Interviewer: The target is a DUF192 domain-containing protein from Alphaproteobacteria.

Target sequence: MEERDVTVVTDDGEQHRFTVEVASTPEQQRRGMMFRESLAPDRGMIFIYEEERVASFWMRNTYIPLDMIFVRADGTIARIAENTIPLSETPYSSLEPVTIVFEIAGGRAAELGIEEGDRLVL

Starting antibody Fv, numbered sequentially along each chain: VH: EVQLVESGAEVKKPGSSVKVSCKASGGTFSKMTITWVRQAPGQGLEWVGGFIILLGVANYAQKFQGRVTITADESTSTAYMELTSLTSEDTAVYYCARLRYEDDELKIPWGQGTLVTVSS VL: DIQLTQSPSSLSASVGDRVTITCQASQDVGADVNWYQQKPGKAPNLLIYDASILQTGVPSRFRGSGSGTDFTFTISSLQPEDIATYYCQQIYNLVMTFGQGTRLEIK

Structure prediction before any mutation:
Amino acid sequence: MEERDVTVVTDDGEQHRFTVEVASTPEQQRRGMMFRESLAPDRGMIFIYEEERVASFWMRNTYIPLDMIFVRADGTIARIAENTIPLSETPYSSLEPVTIVFEIAGGRAAELGIEEGDRLVL
Amino acid sequence: EVQLVESGAEVKKPGSSVKVSCKASGGTFSKMTITWVRQAPGQGLEWVGGFIILLGVANYAQKFQGRVTITADESTSTAYMELTSLTSEDTAVYYCARLRYEDDELKIPWGQGTLVTVSS
Amino acid sequence: DIQLTQSPSSLSASVGDRVTITCQASQDVGADVNWYQQKPGKAPNLLIYDASILQTGVPSRFRGSGSGTDFTFTISSLQPEDIATYYCQQIYNLVMTFGQGTRLEIK
């Protein structure tokens, strides 16, 4: 899977860098983080849509908790689903149109003070 | 590099219990997902149950619910499958396997199998 | 629970033949179907995952396809060492479901 660096810039100007896997194919997006045993604190995955949409993600076959960060077309964080429950099929929705879903280790957003309104820079 | 080594063959009487071990080498045992599959002679593969060690979550096939317990001992890096109230229909080879996605590939290493024979 | 129905249950073919095995899921499983080869006295060996992705080291004569409920496993040119029983499998939140198997023999 292709990798790239991304940065979250908080309201107060702090920068948090991650090396992410890019889920670009339908198969990669369906698989996501399924069957992963761990996710390092500076690692993650991004799902990029060509057109904005309300994203709906679940934890089927996913054994590790995640923070799901939903990002608008303008790069601002619309919503964060923190510490998603492993194996849960209850969907986590962006609730509004987004172009990126950014997944990191569960609890990591809170640890770094990443909040709605912060920016994801590709 | 992750290897799963199972305990030796066992002969059991109806009504007794069996506990099959699966020792993992390599990797971090506390993060493993271990699953158990059996195969009766001349028959297909049948899932018995699995255990996500990181979460402390086990799940069992409905057929075995109430008769099977899957556990893990982190100090010895060993998973166990215990099946009670044995009948001749439980005669099978019992495999453990590890389920994980790593390095852009789904990997499922299997143990060598443990023959359990139930006869009167 | 998800059920997998494999067809046929057995077949005989000649070396060089194209072999086709199908697997039907009782509900939509996306592409979450795996294929195993099992030789007598041995543990199953994963050949294909996510319906179509070959494990590293699996010969290119093996192929998988399908999505949703209908899946196909194909050997493009049967070799003597391909005598085995083949299983489709699905994983759903730790639960593994296997097809009943297809025993493949050489004529």

All structures and binding changes here are computed predictions, not measurements.

The first mutant is H:Y101F, in heavy-chain CDR-H3. What does the tyrosine touch, and what happens?

Designer: H:Tyr101 lies against Arg31, Phe35 and Arg36 of the target, whose residues carry no prefix. It hydrogen-bonds to Arg31 and, backbone to backbone, to Phe35. Predicted binding is improved, so this becomes the baseline. Phenylalanine keeps everything except the bond to Arg31, suggesting that the ring matters and the hydroxyl is dispensable.

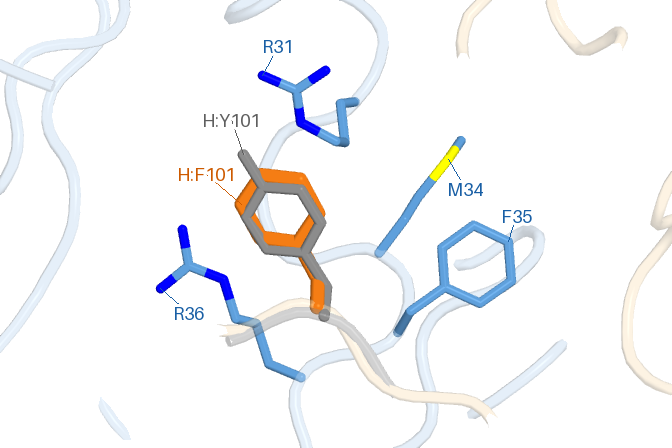
H:Y101F beside Arg31, Met34, Phe35 and Arg36, with the old side chain gray, the new one orange and target residues blue. Here and below, any dashes link polar atoms that lie close in one sampled model; the discussion ignores those that don't recur across predictions.

Interviewer: H:Leu106, in the same loop, also rests on Phe35. What about H:L106I?

Designer: The predicted effect is negative, and leucine stays. Isoleucine still reaches Phe35, though its earlier branching may fit the ring less well.

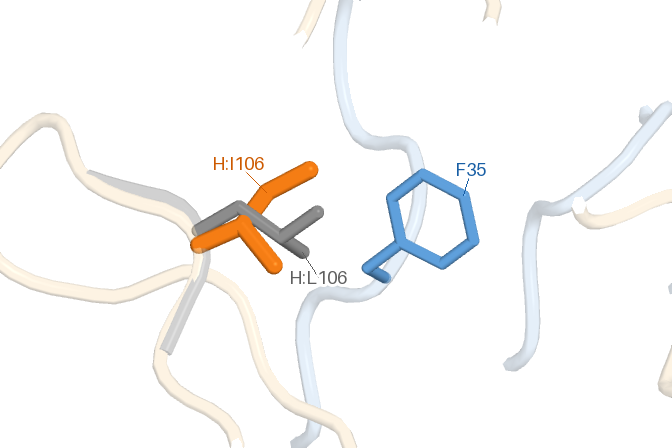
H:L106I with Phe35.

Interviewer: Next, H:I52Y comes with H:R98K. H:Ile52 in CDR-H2 contacts Tyr63 and Leu87, while H:Arg98 forms a salt bridge with Glu37.

Designer: The pair is predicted to weaken binding greatly and is dropped. Lysine keeps the bridge. Tyrosine stays against Tyr63 and bonds to its backbone but loses Leu87, and the contacts of H:Lys31 with Ser38 and H:Leu55 with Tyr63 disappear. The ring may be too bulky, but neither change is isolated.

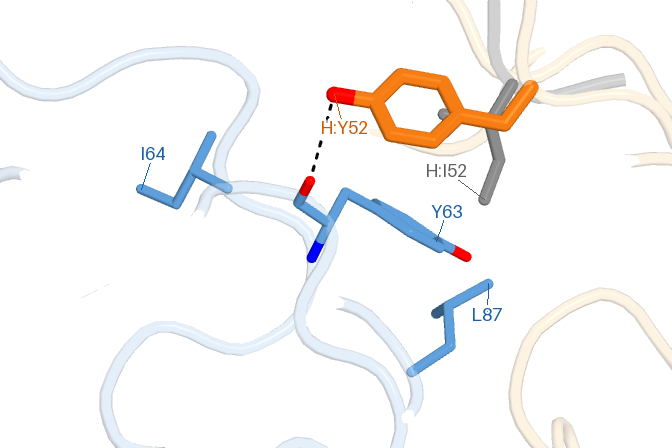
H:I52Y with Tyr63, Ile64 and Leu87.

Interviewer: In light-chain CDR-L3, L:Asn93 touches Leu87 and hydrogen-bonds to the backbones of Asn61 and Leu87, while its own backbone bonds to Asn61. How does L:N93I fare?

Designer: It is predicted to bind far worse, so the baseline stands. Isoleucine keeps the backbone bond and the Leu87 contact, and H:Leu55 now reaches Leu87, but the side-chain bonds are gone. A bulkier, nonpolar group probably sits poorly against exposed target backbone.

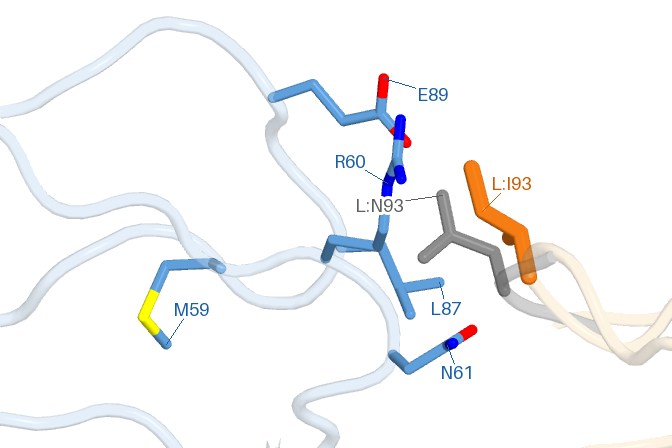
L:N93I with Met59, Arg60, Asn61, Leu87 and Glu89.

Interviewer: And L:N93Y, replacing that same asparagine?

Designer: Predicted binding is sharply reduced, and asparagine remains. The contacts shift as they do with isoleucine, and H:Lys31 also loses Ser38. This spot may have little room for a large side chain.

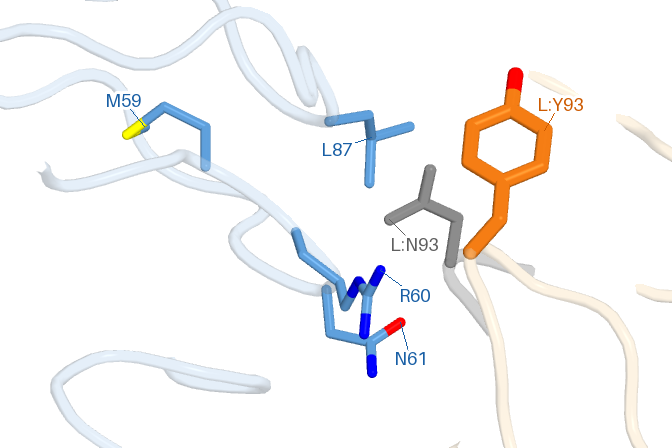
L:N93Y with Met59, Arg60, Asn61 and Leu87.

Interviewer: Its neighbor L:Tyr92 lies against Arg60 and Glu89, hydrogen-bonding to the latter. What does L:Y92R do?

Designer: It is predicted to strengthen binding and joins H:Y101F in the baseline. Arginine forms a salt bridge with Glu89 and still lies along Arg60. The new charge pair apparently outweighs having two positive groups close together.

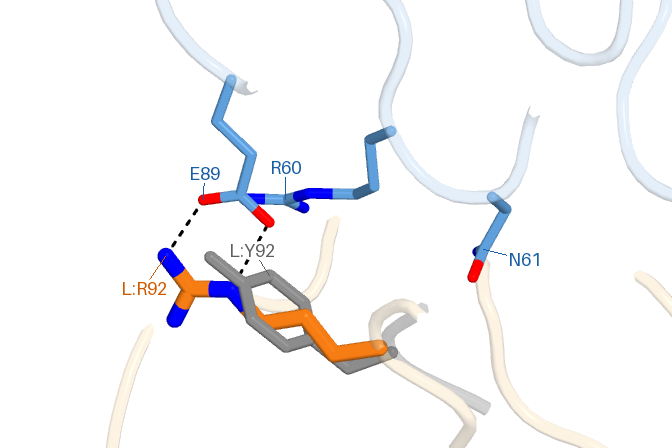
L:Y92R with Arg60, Asn61 and Glu89.

Interviewer: H:Asp103 in CDR-H3 has no stable contact with the target. What about H:D103G?

Designer: The mutant is inferior by the score and is set aside. Glycine only grazes Arg36, so contacts explain little. It may loosen the loop that presents H:Phe101.

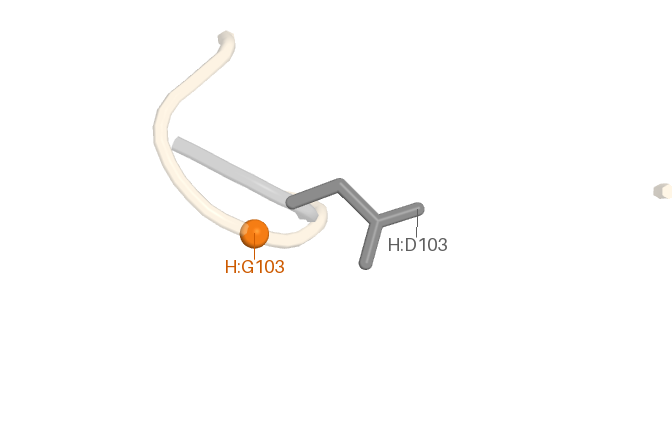
H:D103G, with no target residue close enough to draw.

Interviewer: Now H:F101Q with L:D32R. The phenylalanine has its Arg31, Phe35 and Arg36 contacts, while L:Asp32 in CDR-L1 only brushes Arg30, Arg60 and Asn61.

Designer: The predicted effect is strongly negative, and neither is kept. The complex cannot be placed reliably, so new contacts are unknown. Removing the ring could hurt, as could putting a positive charge near two arginines.

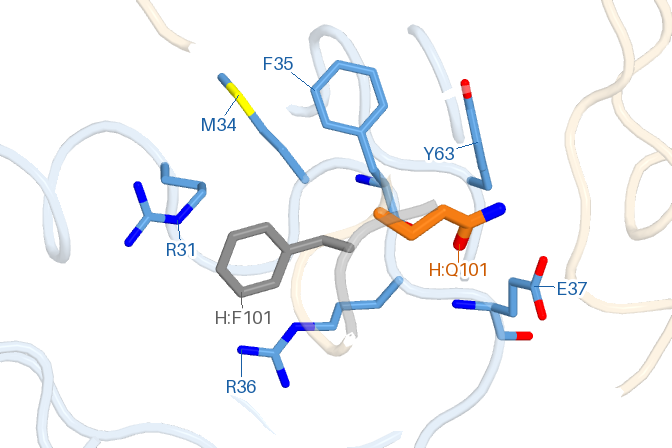
H:F101Q laid onto the earlier design's pose, with Arg31, Met34, Phe35, Arg36, Glu37 and Tyr63.

Interviewer: H:Lys31 in CDR-H1 rests against Ser38. What follows from reversing its charge with H:K31D?

Designer: Predicted binding is essentially unchanged, and lysine stays. Aspartate makes only glancing contact with Glu37 and Ser38, so this position seems to contribute little.

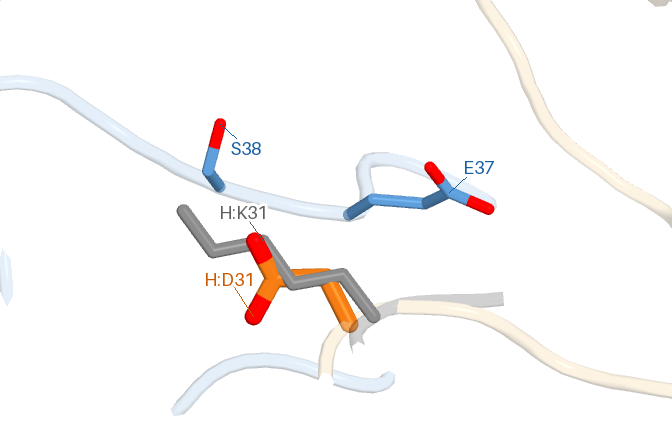
H:K31D with Glu37 and Ser38.

Interviewer: H:Leu99 in CDR-H3 sits against Phe35. How about H:L99N?

Designer: That is predicted to weaken binding, so leucine is retained. Asparagine merely skims Phe35 and Tyr63. A polar amide is probably a poor substitute for hydrocarbon beside these rings.

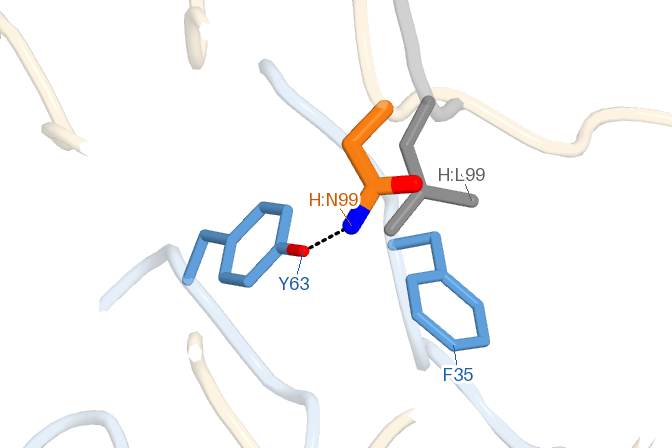
H:L99N with Phe35 and Tyr63.

Interviewer: L:N93Y returns, now beside L:Arg92. Here the asparagine has its earlier contacts and also touches Arg60.

Designer: Predicted binding is reduced, and the baseline holds. Tyrosine contacts and hydrogen-bonds to Glu89 but gives up Arg60, Asn61 and Leu87. One new bond apparently cannot make up for a poor fit.

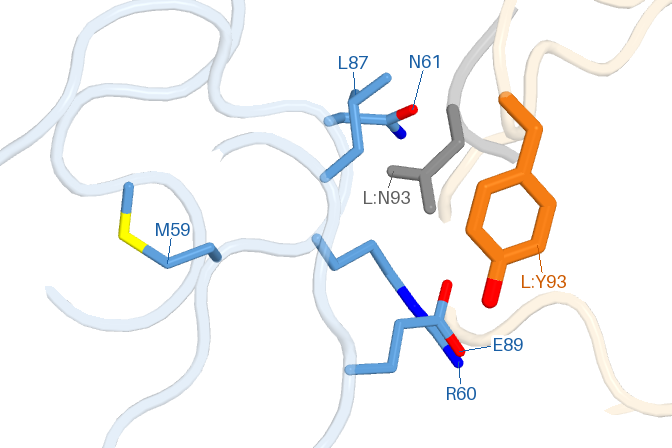
L:N93Y with Met59, Arg60, Asn61, Leu87 and Glu89.

Interviewer: What about H:L54M with H:L99A? H:Leu54 in CDR-H2 lightly touches Glu37, Tyr63 and Ile64, and H:Leu99 sits against Phe35.

Designer: This mutant is predicted to bind worse and is discarded. Methionine reaches Ile64, while alanine loses Phe35 and bonds to Tyr63 through its own backbone. Other contacts form with Glu37, Leu87 and Glu89, but H:Phe101 loses Arg31, Arg36 and its backbone bond to Phe35. Shrinking H:Leu99 may unseat the loop, although methionine could share the blame.

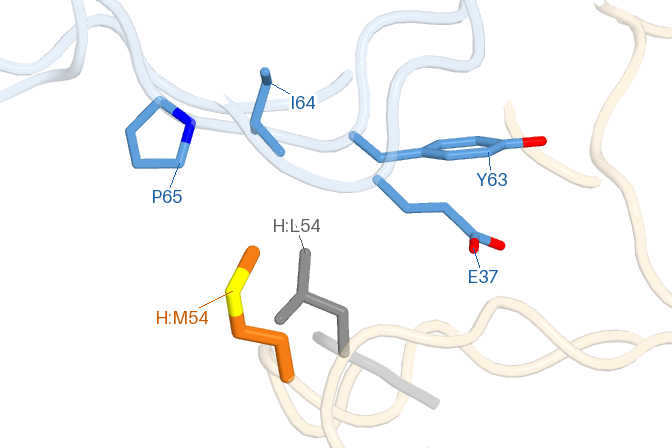
H:L54M with Glu37, Tyr63, Ile64 and Pro65.

Interviewer: And H:L54V alone, replacing that lightly engaged leucine?

Designer: The predicted effect is about neutral, so the baseline stays. Valine makes no lasting contact, which suggests that leucine adds little in this pose.

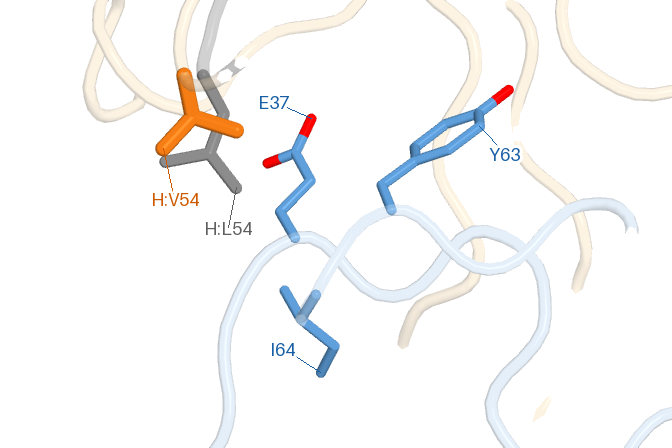
H:L54V with Glu37, Tyr63 and Ile64.

Interviewer: Next is H:D104W with L:D32T. H:Asp104 in CDR-H3 touches Met1 and bonds to its backbone, but sits near the like-charged Glu21. L:Asp32 still brushes Arg30, Arg60 and Asn61.

Designer: Together they are inferior by the score, and both aspartates remain. Tryptophan touches Met1 and hydrogen-bonds to Glu21, and threonine meets Phe35, but H:Phe101 loses its backbone bond to Phe35. That loss, or removing a negative charge near the arginines, may outweigh the gains.

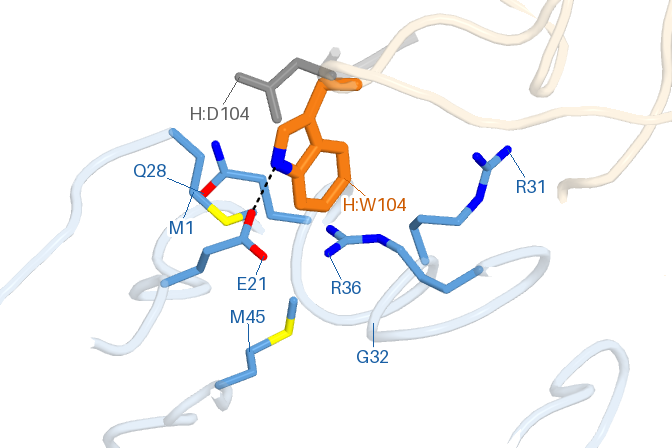
H:D104W with Met1, Glu21, Gln28, Arg31, Gly32, Arg36 and Met45.

Interviewer: Then L:G30D with L:N93S. L:Gly30 in CDR-L1 has no stable contact, while L:Asn93 engages Arg60, Asn61 and Leu87.

Designer: Predicted binding is improved, and both enter the baseline. Aspartate forms a salt bridge with Arg60, while serine makes no persistent contact. The backbone of L:Arg92 now bonds to Asn61, L:Leu94 meets Leu87, and H:Leu54 replaces H:Thr33 against Tyr63. The bridge may help, and a small serine may let the loop settle, but their effects cannot be separated. The asparagine's bonds are evidently replaceable in this setting.

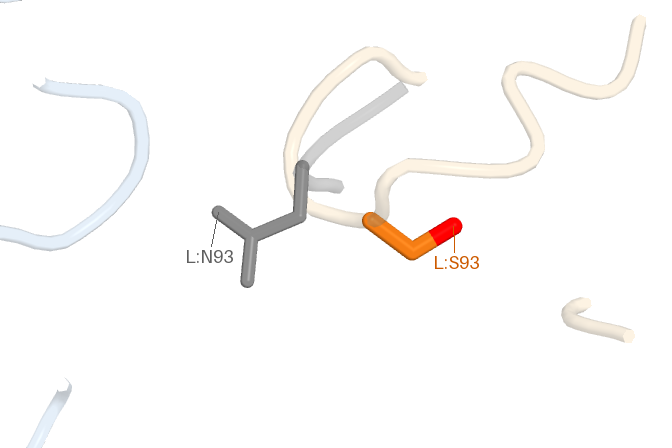
L:N93S, with the old binder laid onto the new pose and no target residue close enough to draw.

Interviewer: H:Phe29 in CDR-H1 has no stable target contact. What does H:F29S do?

Designer: It is predicted to bind much worse and is not kept. Serine makes no contact either, yet the bridge from H:Arg98 to Glu37 breaks as H:Met32 and H:Leu54 meet Glu37. H:Leu55 also loses Tyr63, and L:Arg92 loses Asn61. This phenylalanine typically anchors its loop inside the antibody, so removing it probably reshapes the binding surface.

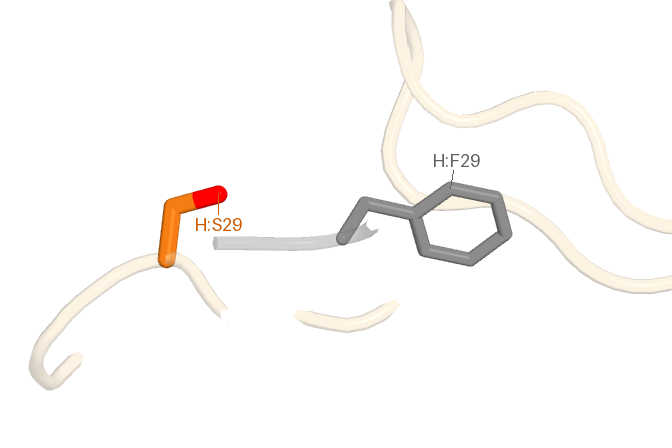
H:F29S, with the old binder laid onto the new pose and no target residue close enough to draw.

Interviewer: Nearby, H:Thr33 just grazes Glu37 and Tyr63. What about H:T33P?

Designer: Predicted binding is greatly reduced, so threonine stays. Proline rests on Tyr63, and new contacts form with Glu37 and Glu27, but again H:Leu55 loses Tyr63 and L:Arg92 loses Asn61. Proline's rigid backbone may distort the loop and shift the pose.

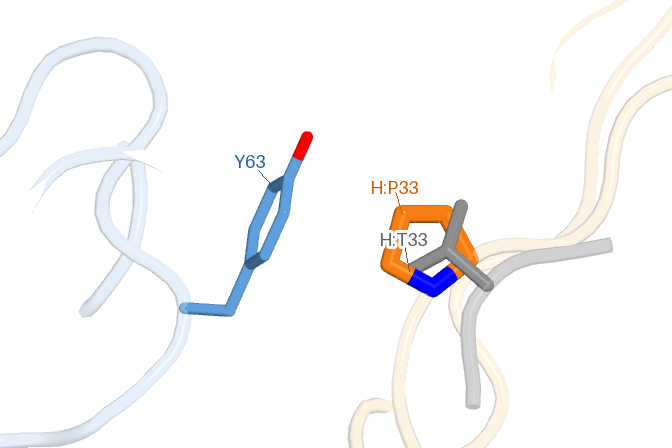
H:T33P with Tyr63.

Interviewer: Which design comes out best overall?

Designer: The one carrying H:Y101F, L:G30D, L:Y92R and L:N93S. It is predicted to bind far better than the start, with a confidently modelled interface.

Its sequence: VH: EVQLVESGAEVKKPGSSVKVSCKASGGTFSKMTITWVRQAPGQGLEWVGGFIILLGVANYAQKFQGRVTITADESTSTAYMELTSLTSEDTAVYYCARLRFEDDELKIPWGQGTLVTVSS VL: DIQLTQSPSSLSASVGDRVTITCQASQDVDADVNWYQQKPGKAPNLLIYDASILQTGVPSRFRGSGSGTDFTFTISSLQPEDIATYYCQQIRSLVMTFGQGTRLEIK

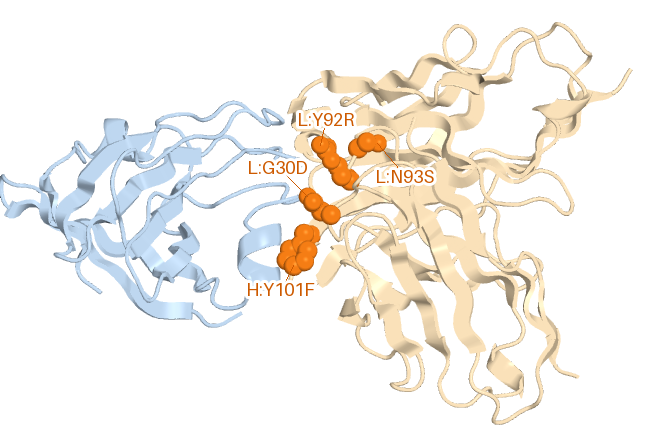
The final complex, with the target pale blue, the binder pale orange and side chains that differ from the start as orange spheres.

Interviewer: So what does this target want from a binder?

Designer: The predictions favor hydrophobic side chains around Phe35: H:Phe101, with its backbone bond intact, plus H:Leu99, H:Leu106 and L:Ile91. Tyr63, Pro86 and Leu87 form a second patch, covered by the aliphatic H:Ile52, H:Leu54, H:Leu55 and L:Leu94.

Around these patches, they favor complementary charges. L:Asp30 pairs with Arg60, L:Asp32 with Arg30, and L:Asp50 with Arg30 and Arg31, while H:Arg98 meets Glu37 and L:Arg92 meets Glu89. The backbones of L:Ile91 and L:Arg92 hold Asn61.

The predictions argue against bulk in place of L:Ser93, and against a polar or differently branched substitute for the leucines beside Phe35. They also favor keeping H:Phe29, H:Thr33 and H:Asp103, which have little target contact but probably shape the loops that carry the interface.